The starting design is a 68-residue minibinder set against a DUF4189 domain-containing protein from Martelella. All binding outcomes here are predictions drawn from computed models of the two proteins together, with neither structures nor binding measured.

Target sequence: MMKATLAALMMVLSASVASAADDWNALAIDDDTMTVGMAVDQPSKEAAEALAKSECLKEGAKGCGTVVSREGGCLALSRNASGSSLGYGMEDTIQETVAEALKQCADGGKYEGCTVHSNMCASN

Starting binder sequence: GVYDNTVTLKQKGESMELDIKLIDEDGKEYKFTAESEDGKDFKVTDPDGNEYTLETLLKALNFAFNYV

In silico complex, binder last:
């Protein structure tokens, strides 16, 4: 009598909540040109990675085969002043993510002027 | 809290210099510097010119981000 109606309503509510949580972030990197595409707050791993790769290819790169992604957390990209080095971070906090990107880019001081300018954390 | 950031690392050998610019939700800018001769002790200068010694790059970043 009343339980069948509640079950249908709960299914609709569950679907609505799940579709509102867009937390996937991704990078796609072309190792030859150091071109990067980025995606943020996507509904799935596959969506984030596909968008990141699409954005990388739009910049004129042909490979974009290095793809990294995660659910939640933060994403940062660092480049040095000459553009000869690239680092990225994917950690739970922005501070950790920025530190990781900078360390990867600088590579023990081999590359100068590594900067993280803007970075992204999942909204949820 | 921090709304936006720009962090630049200048490293030569073991010597490091960070320029940290943080922007809060109201658009207020906070500038820090952090310097180390050997990567083990960082002298951090806050927006008011006060100096602190912190043991690692990550601790210097944590200090700045938590300041805001």

The binder's first strand lies alongside a target strand, with Val7 and Leu9 making backbone hydrogen bonds to the target's Gly113, Cys114 and Val116. Their side chains reach a neighbouring target helix, which the binder's own helix meets through Leu58, Leu61, Asn62 and Phe65. Throughout, residues numbered 94 and above belong to the target, and every replacement is in the binder.

## Round 1: positions 3 and 57

With tyrosine 3 to serine and leucine 57 to methionine, the design is predicted to bind better. Neither original residue has a steady target contact. Ser3, on the first strand, hydrogen-bonds to the target's Asn119, while Met57, on the helix, grazes Ala99. Phe65 also gains contact with Val98, and Leu9 loses its backbone bond to Gly113. The credit cannot be divided, and both replacements enter the current lead.

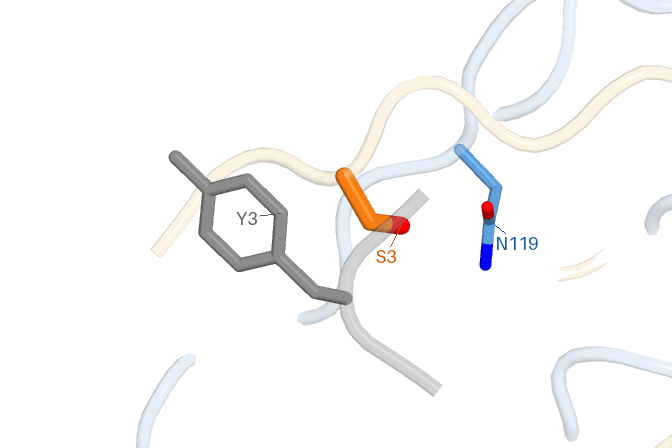
Tyrosine 3 to serine near the target's Asn119, with the old binder laid onto the new pose, the old side chain gray, the new one orange and target residues blue. In every panel, a dashed line is a polar contact in that particular model; the description keeps to bonds found in a majority of the models.

## Round 2: position 9

Changing leucine 9 to tryptophan gives far worse predicted binding. Leu9 rests against the target's Leu102 while its backbone pairs with Cys114. The variant has no reliable placement on the target, perhaps because the large indole ring fits poorly so close to the paired strands.

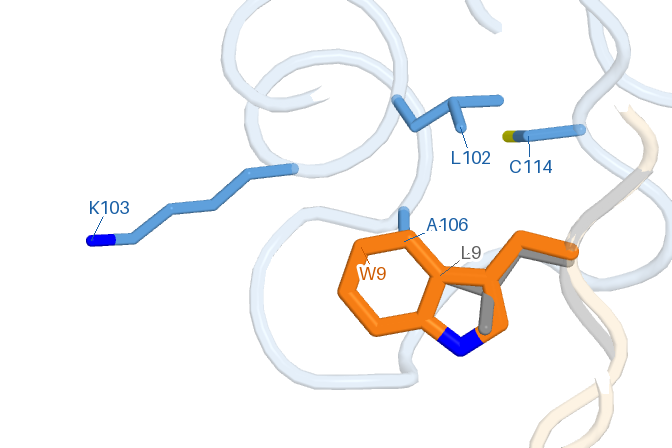
Leucine 9 to tryptophan, with the target's Leu102, Lys103, Ala106 and Cys114.

## Round 3: positions 9 and 11

Leucine 9 to isoleucine, together with glutamine 11 to arginine, is predicted to bind far worse. In the current lead these strand residues touch the target's Leu102 and Gly109, respectively; the variant's position is uncertain. Isoleucine branches nearer the backbone and arginine adds length and charge, so either could be responsible.

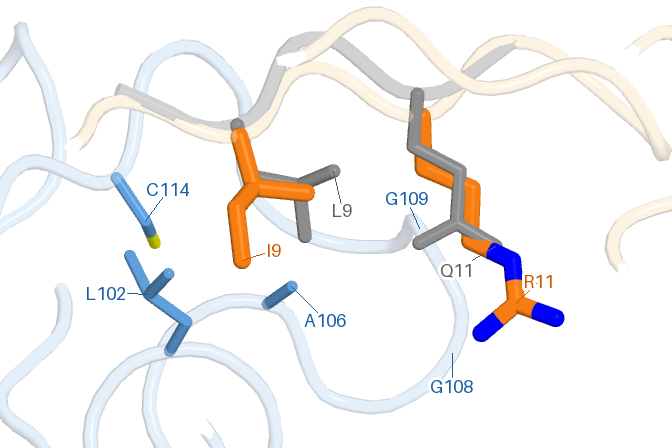
Leucine 9 to isoleucine and glutamine 11 to arginine, laid onto the earlier pose near the target's Leu102, Gly108 and Gly109.

## Round 4: position 62

Predicted binding is far worse after changing asparagine 62 to serine. From the binder's helix, Asn62 lies against the target's Gln95 and hydrogen-bonds to it. The variant finds no dependable docking position. Serine is also polar, but may be too short to preserve that contact.

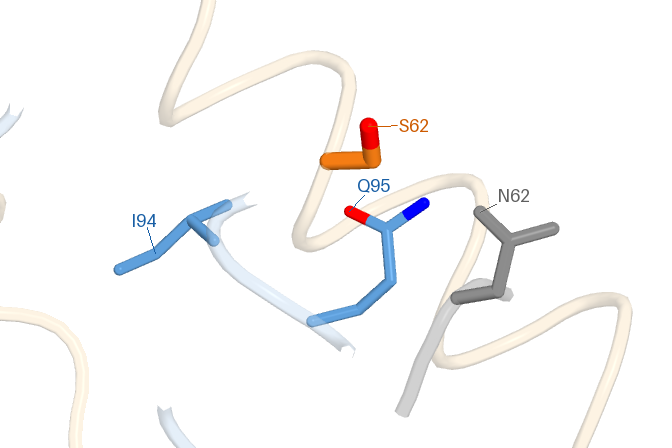
Asparagine 62 to serine, laid onto the earlier pose beside the target's Ile94 and Gln95.

## Round 5: position 6

Threonine 6 to serine leaves predicted binding about the same. Both residues only brush the target strand at Thr115, Val116 and His117, which suggests that threonine's extra methyl group contributes little. The current lead keeps Thr6.

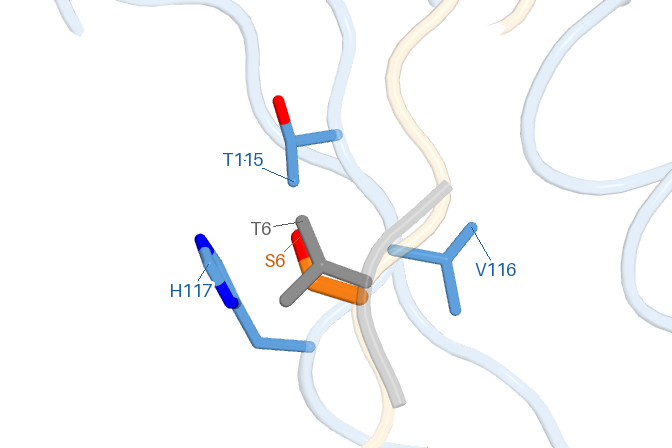
Threonine 6 to serine, with the target's Thr115, Val116 and His117.

## Round 6: position 58

The variant carrying leucine 58 to methionine is predicted to bind worse. Either side chain sits against Gln95 and Glu96 on the target helix, so the contacts do not explain the difference. Methionine's greater flexibility is one possible cost.

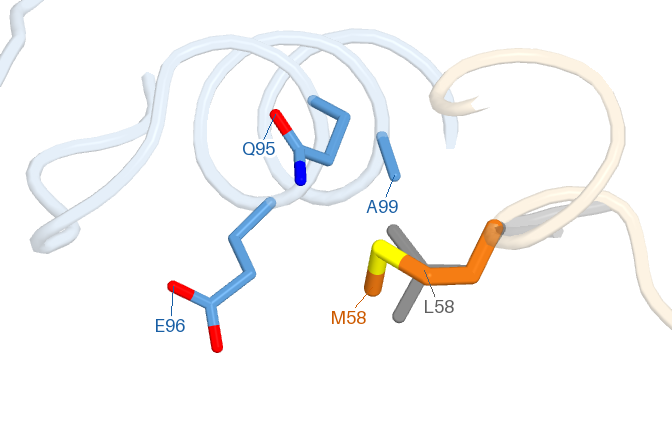
Leucine 58 to methionine, with the target's Gln95, Glu96 and Ala99.

## Round 7: position 9

Leucine 9 to tyrosine is predicted to bind far worse. The current lead's contacts with Leu102 and Cys114 give way to a complex that cannot be modelled with confidence. As with tryptophan, a rigid ring may be a poor match for the space leucine occupies.

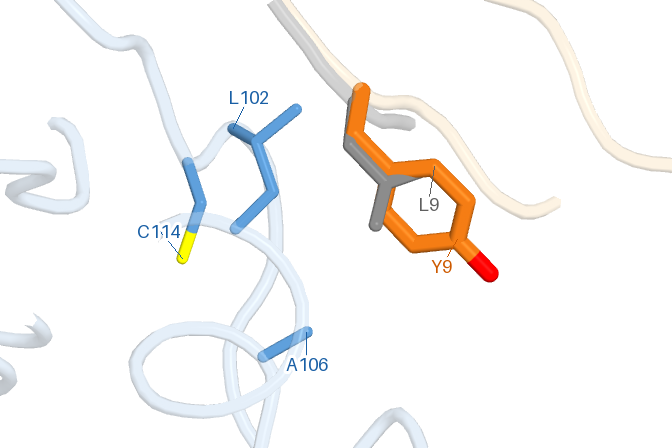
Leucine 9 to tyrosine, with the target's Leu102, Ala106 and Cys114.

## Round 8: position 65

With phenylalanine 65 to valine, the design is predicted to bind worse. Phe65, near the binder's C-terminus, covers the target's Ile94, Gln95 and Val98. The variant's placement is doubtful, and the much smaller valine probably cannot span that patch.

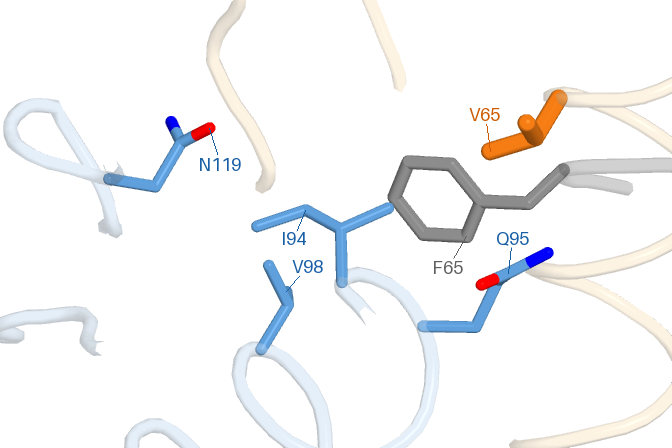
Phenylalanine 65 to valine, with the target's Ile94, Gln95, Val98 and Asn119.

## Round 9: position 7

Changing valine 7 to isoleucine yields a design predicted to bind better. Ile7 retains the backbone bond to the target's Val116 and the contact with Val98, though it loses the one with Leu102. The contacts alone do not explain the gain; isoleucine may fill the space more snugly while keeping the branched shape that favors a strand. Ile7 joins the current lead.

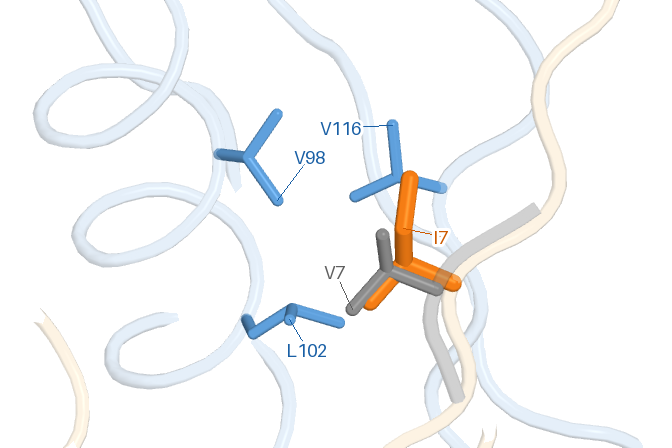
Valine 7 to isoleucine, with the target's Val98, Leu102 and Val116.

## Round 10: position 15

Serine 15 to proline is predicted to bind worse. Neither residue steadily touches the target from this spot on the second strand. Elsewhere, Asn5 gains a hydrogen bond to Asn119 and Gln11 loses contact with Gly108. Proline restricts the backbone and lacks an amide hydrogen, so it may act indirectly through the binder's sheet.

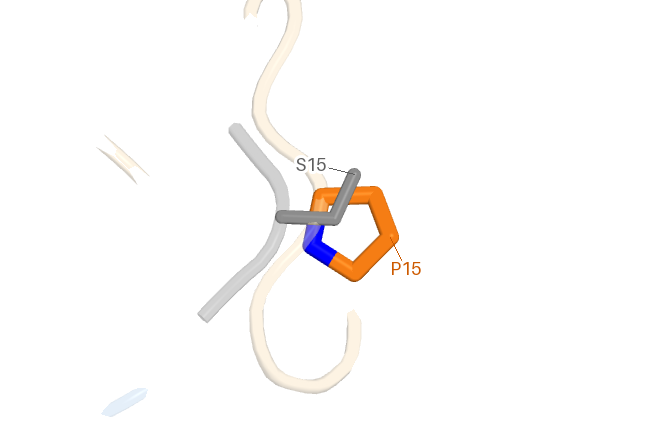
Serine 15 to proline, with no target residue close enough to be drawn.

## Round 11: position 9

Leucine 9 to tyrosine, now alongside Ile7, is again predicted to bind far worse. This time the model places Tyr9 against the target's Leu102 and Ala106, with the Cys114 backbone bond intact, while Gln11 loses contact with Gly108. Reaching more of the target does not ensure a better fit, and the ring may be crowding this end of the strand.

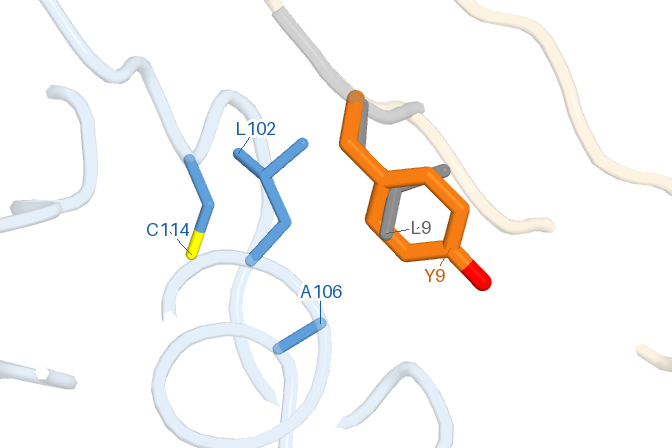
Leucine 9 to tyrosine, shown with Leu102, Ala106 and Cys114 of the target.

## Round 12: positions 8 and 9

Combining threonine 8 to asparagine with leucine 9 to tryptophan makes predicted binding far worse. In the current lead, Thr8 touches the target's Gly113 and hydrogen-bonds to Thr115, while Leu9 meets Leu102 and Cys114. No trustworthy complex emerges for the variant. Trp9 alone had a similar effect earlier, so little can be concluded about Asn8.

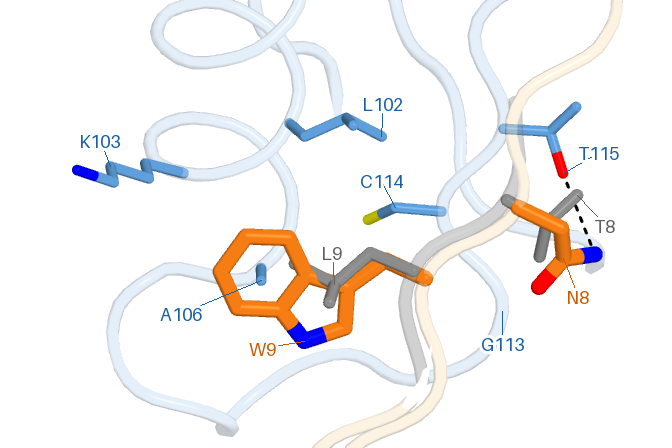
Threonine 8 to asparagine and leucine 9 to tryptophan, near the target's Leu102, Gly113, Cys114 and Thr115.

## Round 13: positions 5 and 6

With asparagine 5 to phenylalanine and threonine 6 to glutamate, the design is predicted to bind better. Both original residues merely skim the target. Phe5 nestles against Ile94 and Val98 on the target helix and the stretch from Val116 to Asn119, while Glu6 leans on Thr115.

The gain comes despite losing Ser3's backbone bond to Asn119, Leu61's contact with Val98 and Asn62's hydrogen bond to Gln95. Burying a ring against nonpolar side chains is a plausible reason, although neither replacement is tested alone. Both pass into the current lead.

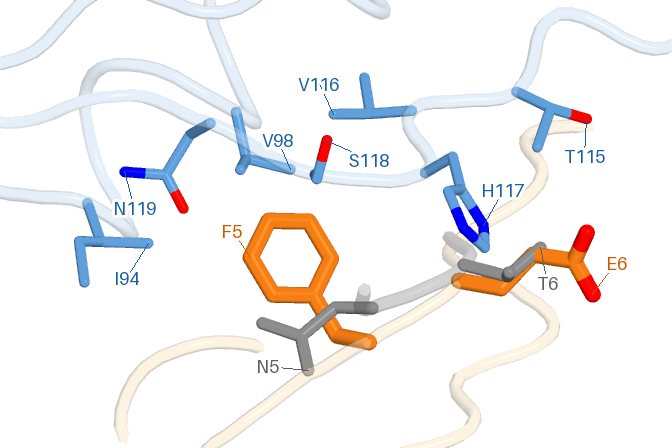
Asparagine 5 to phenylalanine and threonine 6 to glutamate, with the target's Ile94, Val98 and Thr115 through Asn119.

## Round 14: position 65

Phenylalanine 65 to methionine is predicted to bind worse. Met65 still meets the target's Gln95 but gives up Ile94. Taken with the valine result, this suggests that the site benefits from a broad, flat ring as well as nonpolar character.

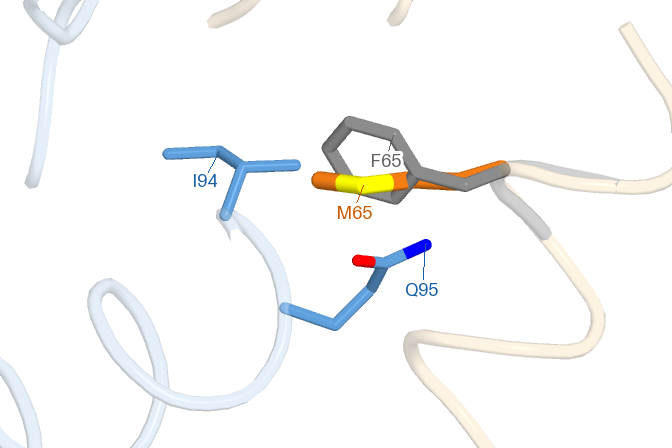
Phenylalanine 65 to methionine, with the target's Ile94 and Gln95.

## Round 15: position 7

Changing isoleucine 7 to lysine gives far worse predicted binding. Ile7 lies against the target's Val98 and pairs with Val116, whereas the variant has no convincing bound position. A charged amine is probably costly in these nonpolar surroundings.

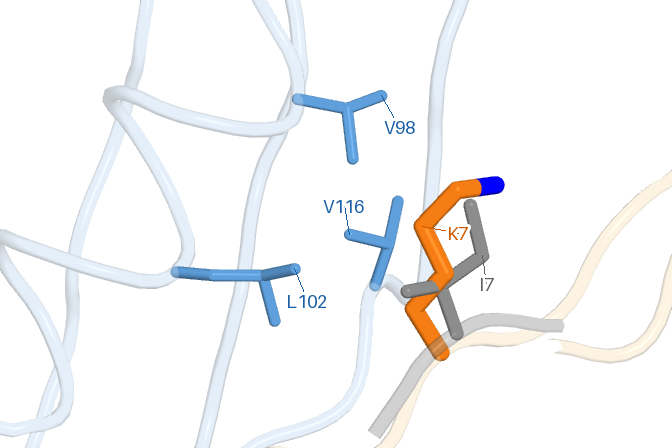
Isoleucine 7 to lysine, with the target's Val98, Leu102 and Val116.

## Round 16: position 7

The design with isoleucine 7 to tyrosine is predicted to bind far worse. Tyr7 keeps the Val98 contact and the backbone bond to Val116, and also presses against Val116, so no lost contact accounts for the result. The comparison of valine, isoleucine, lysine and tyrosine suggests a space suited to a compact, branched hydrocarbon.

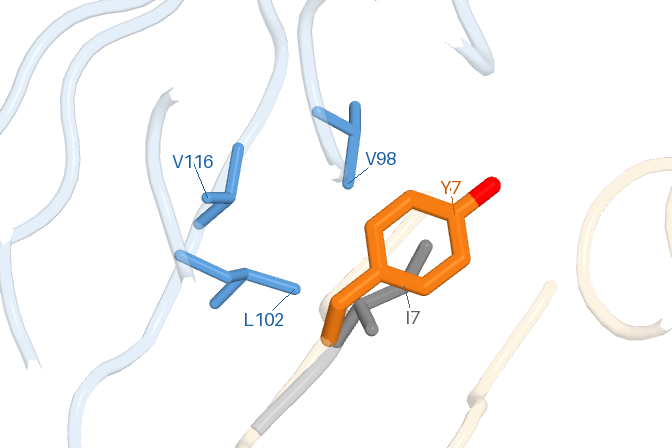
Isoleucine 7 to tyrosine, with the target's Val98, Leu102 and Val116.

## Round 17: positions 5 and 65

Phenylalanine 5 to tyrosine, paired with phenylalanine 65 to methionine, is predicted to bind worse. Tyr5 preserves Phe5's packing and adds hydrogen bonds to the target's Ser118 and Asn119, while Met65 again loses Ile94. Met65 alone is already unfavorable in the predictions, so the new bonds do not rescue it, and Tyr5's own value remains open.

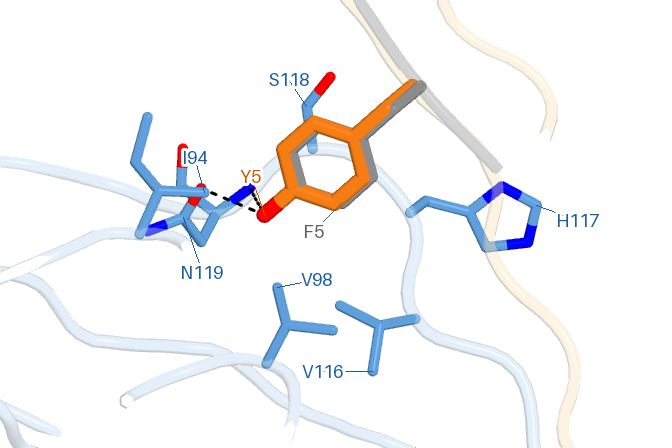
Phenylalanine 5 to tyrosine, with the target's Ile94, Val98 and Val116 through Asn119.

## Round 18: position 10

After changing lysine 10 to histidine, the design is predicted to bind better. Lys10, on the first strand, has no steady target contact, whereas His10 rests against Glu112 in a target loop and hydrogen-bonds to it. The shorter, stiffer side chain may hold its donor in place better than lysine does. His10 becomes part of the current lead.

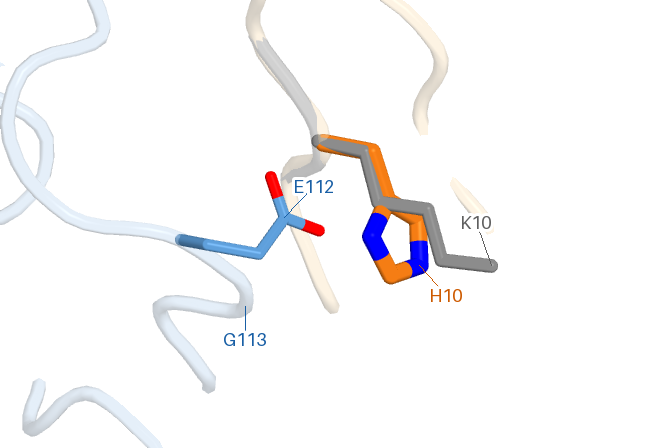
Lysine 10 to histidine, with the target's Glu112 and Gly113.

## Round 19: position 35

Glutamate 35 to lysine is predicted to bind far worse. Neither residue makes steady contact with the target from the third strand, yet the binder shifts: Phe5 loses Val116 and His117, and Ile7 loses Val98. The charge reversal may disturb the binder's sheet, though the contacts do not reveal how. The current lead keeps Glu35.

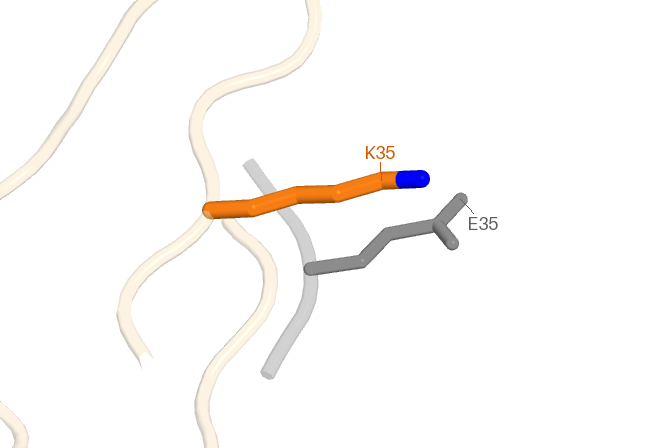
Glutamate 35 to lysine, with no target residue near enough to be drawn.

## The final design and the target's preferences

The best design overall comes from round 18 and carries Ser3, Phe5, Glu6, Ile7, His10 and Met57. It is predicted to bind far better than the starting design, with a confidently modelled interface.

Final binder sequence: GVSDFEITLHQKGESMELDIKLIDEDGKEYKFTAESEDGKDFKVTDPDGNEYTLETMLKALNFAFNYV

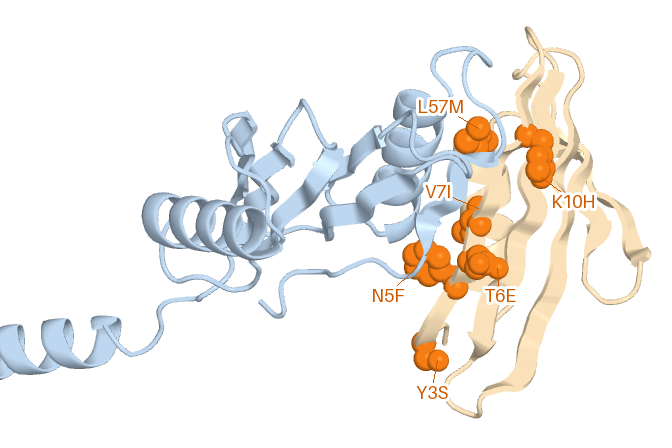
The whole final complex, with the target pale blue, the binder pale orange and side chains that differ from the start as orange spheres.

The predictions favor a binder strand whose backbone at positions 5, 7 and 9 pairs with the target's Ser118, Val116 and Cys114. The side chains at those positions are nonpolar and face the target helix: an aromatic ring at 5 against Ile94 and Val98, isoleucine at 7 against Val98, and leucine at 9 against Leu102. The alternating positions are polar, with Asp4 hydrogen-bonding to Ser118, Glu6 to His117, Thr8 to Thr115 and His10 to Glu112. Among these, only His10's predicted benefit is isolated.

On the binder's helix, the predictions favor leucine at 58, asparagine at 62 and phenylalanine at 65, gathered around the target's Gln95, with Met57 and Leu61 covering Ala99. They argue against large rings at 7 or 9, lysine at 7, serine at 62, methionine at 58 and smaller or more flexible side chains at 65. Away from the interface, they also discourage proline at 15 and a charge reversal at 35.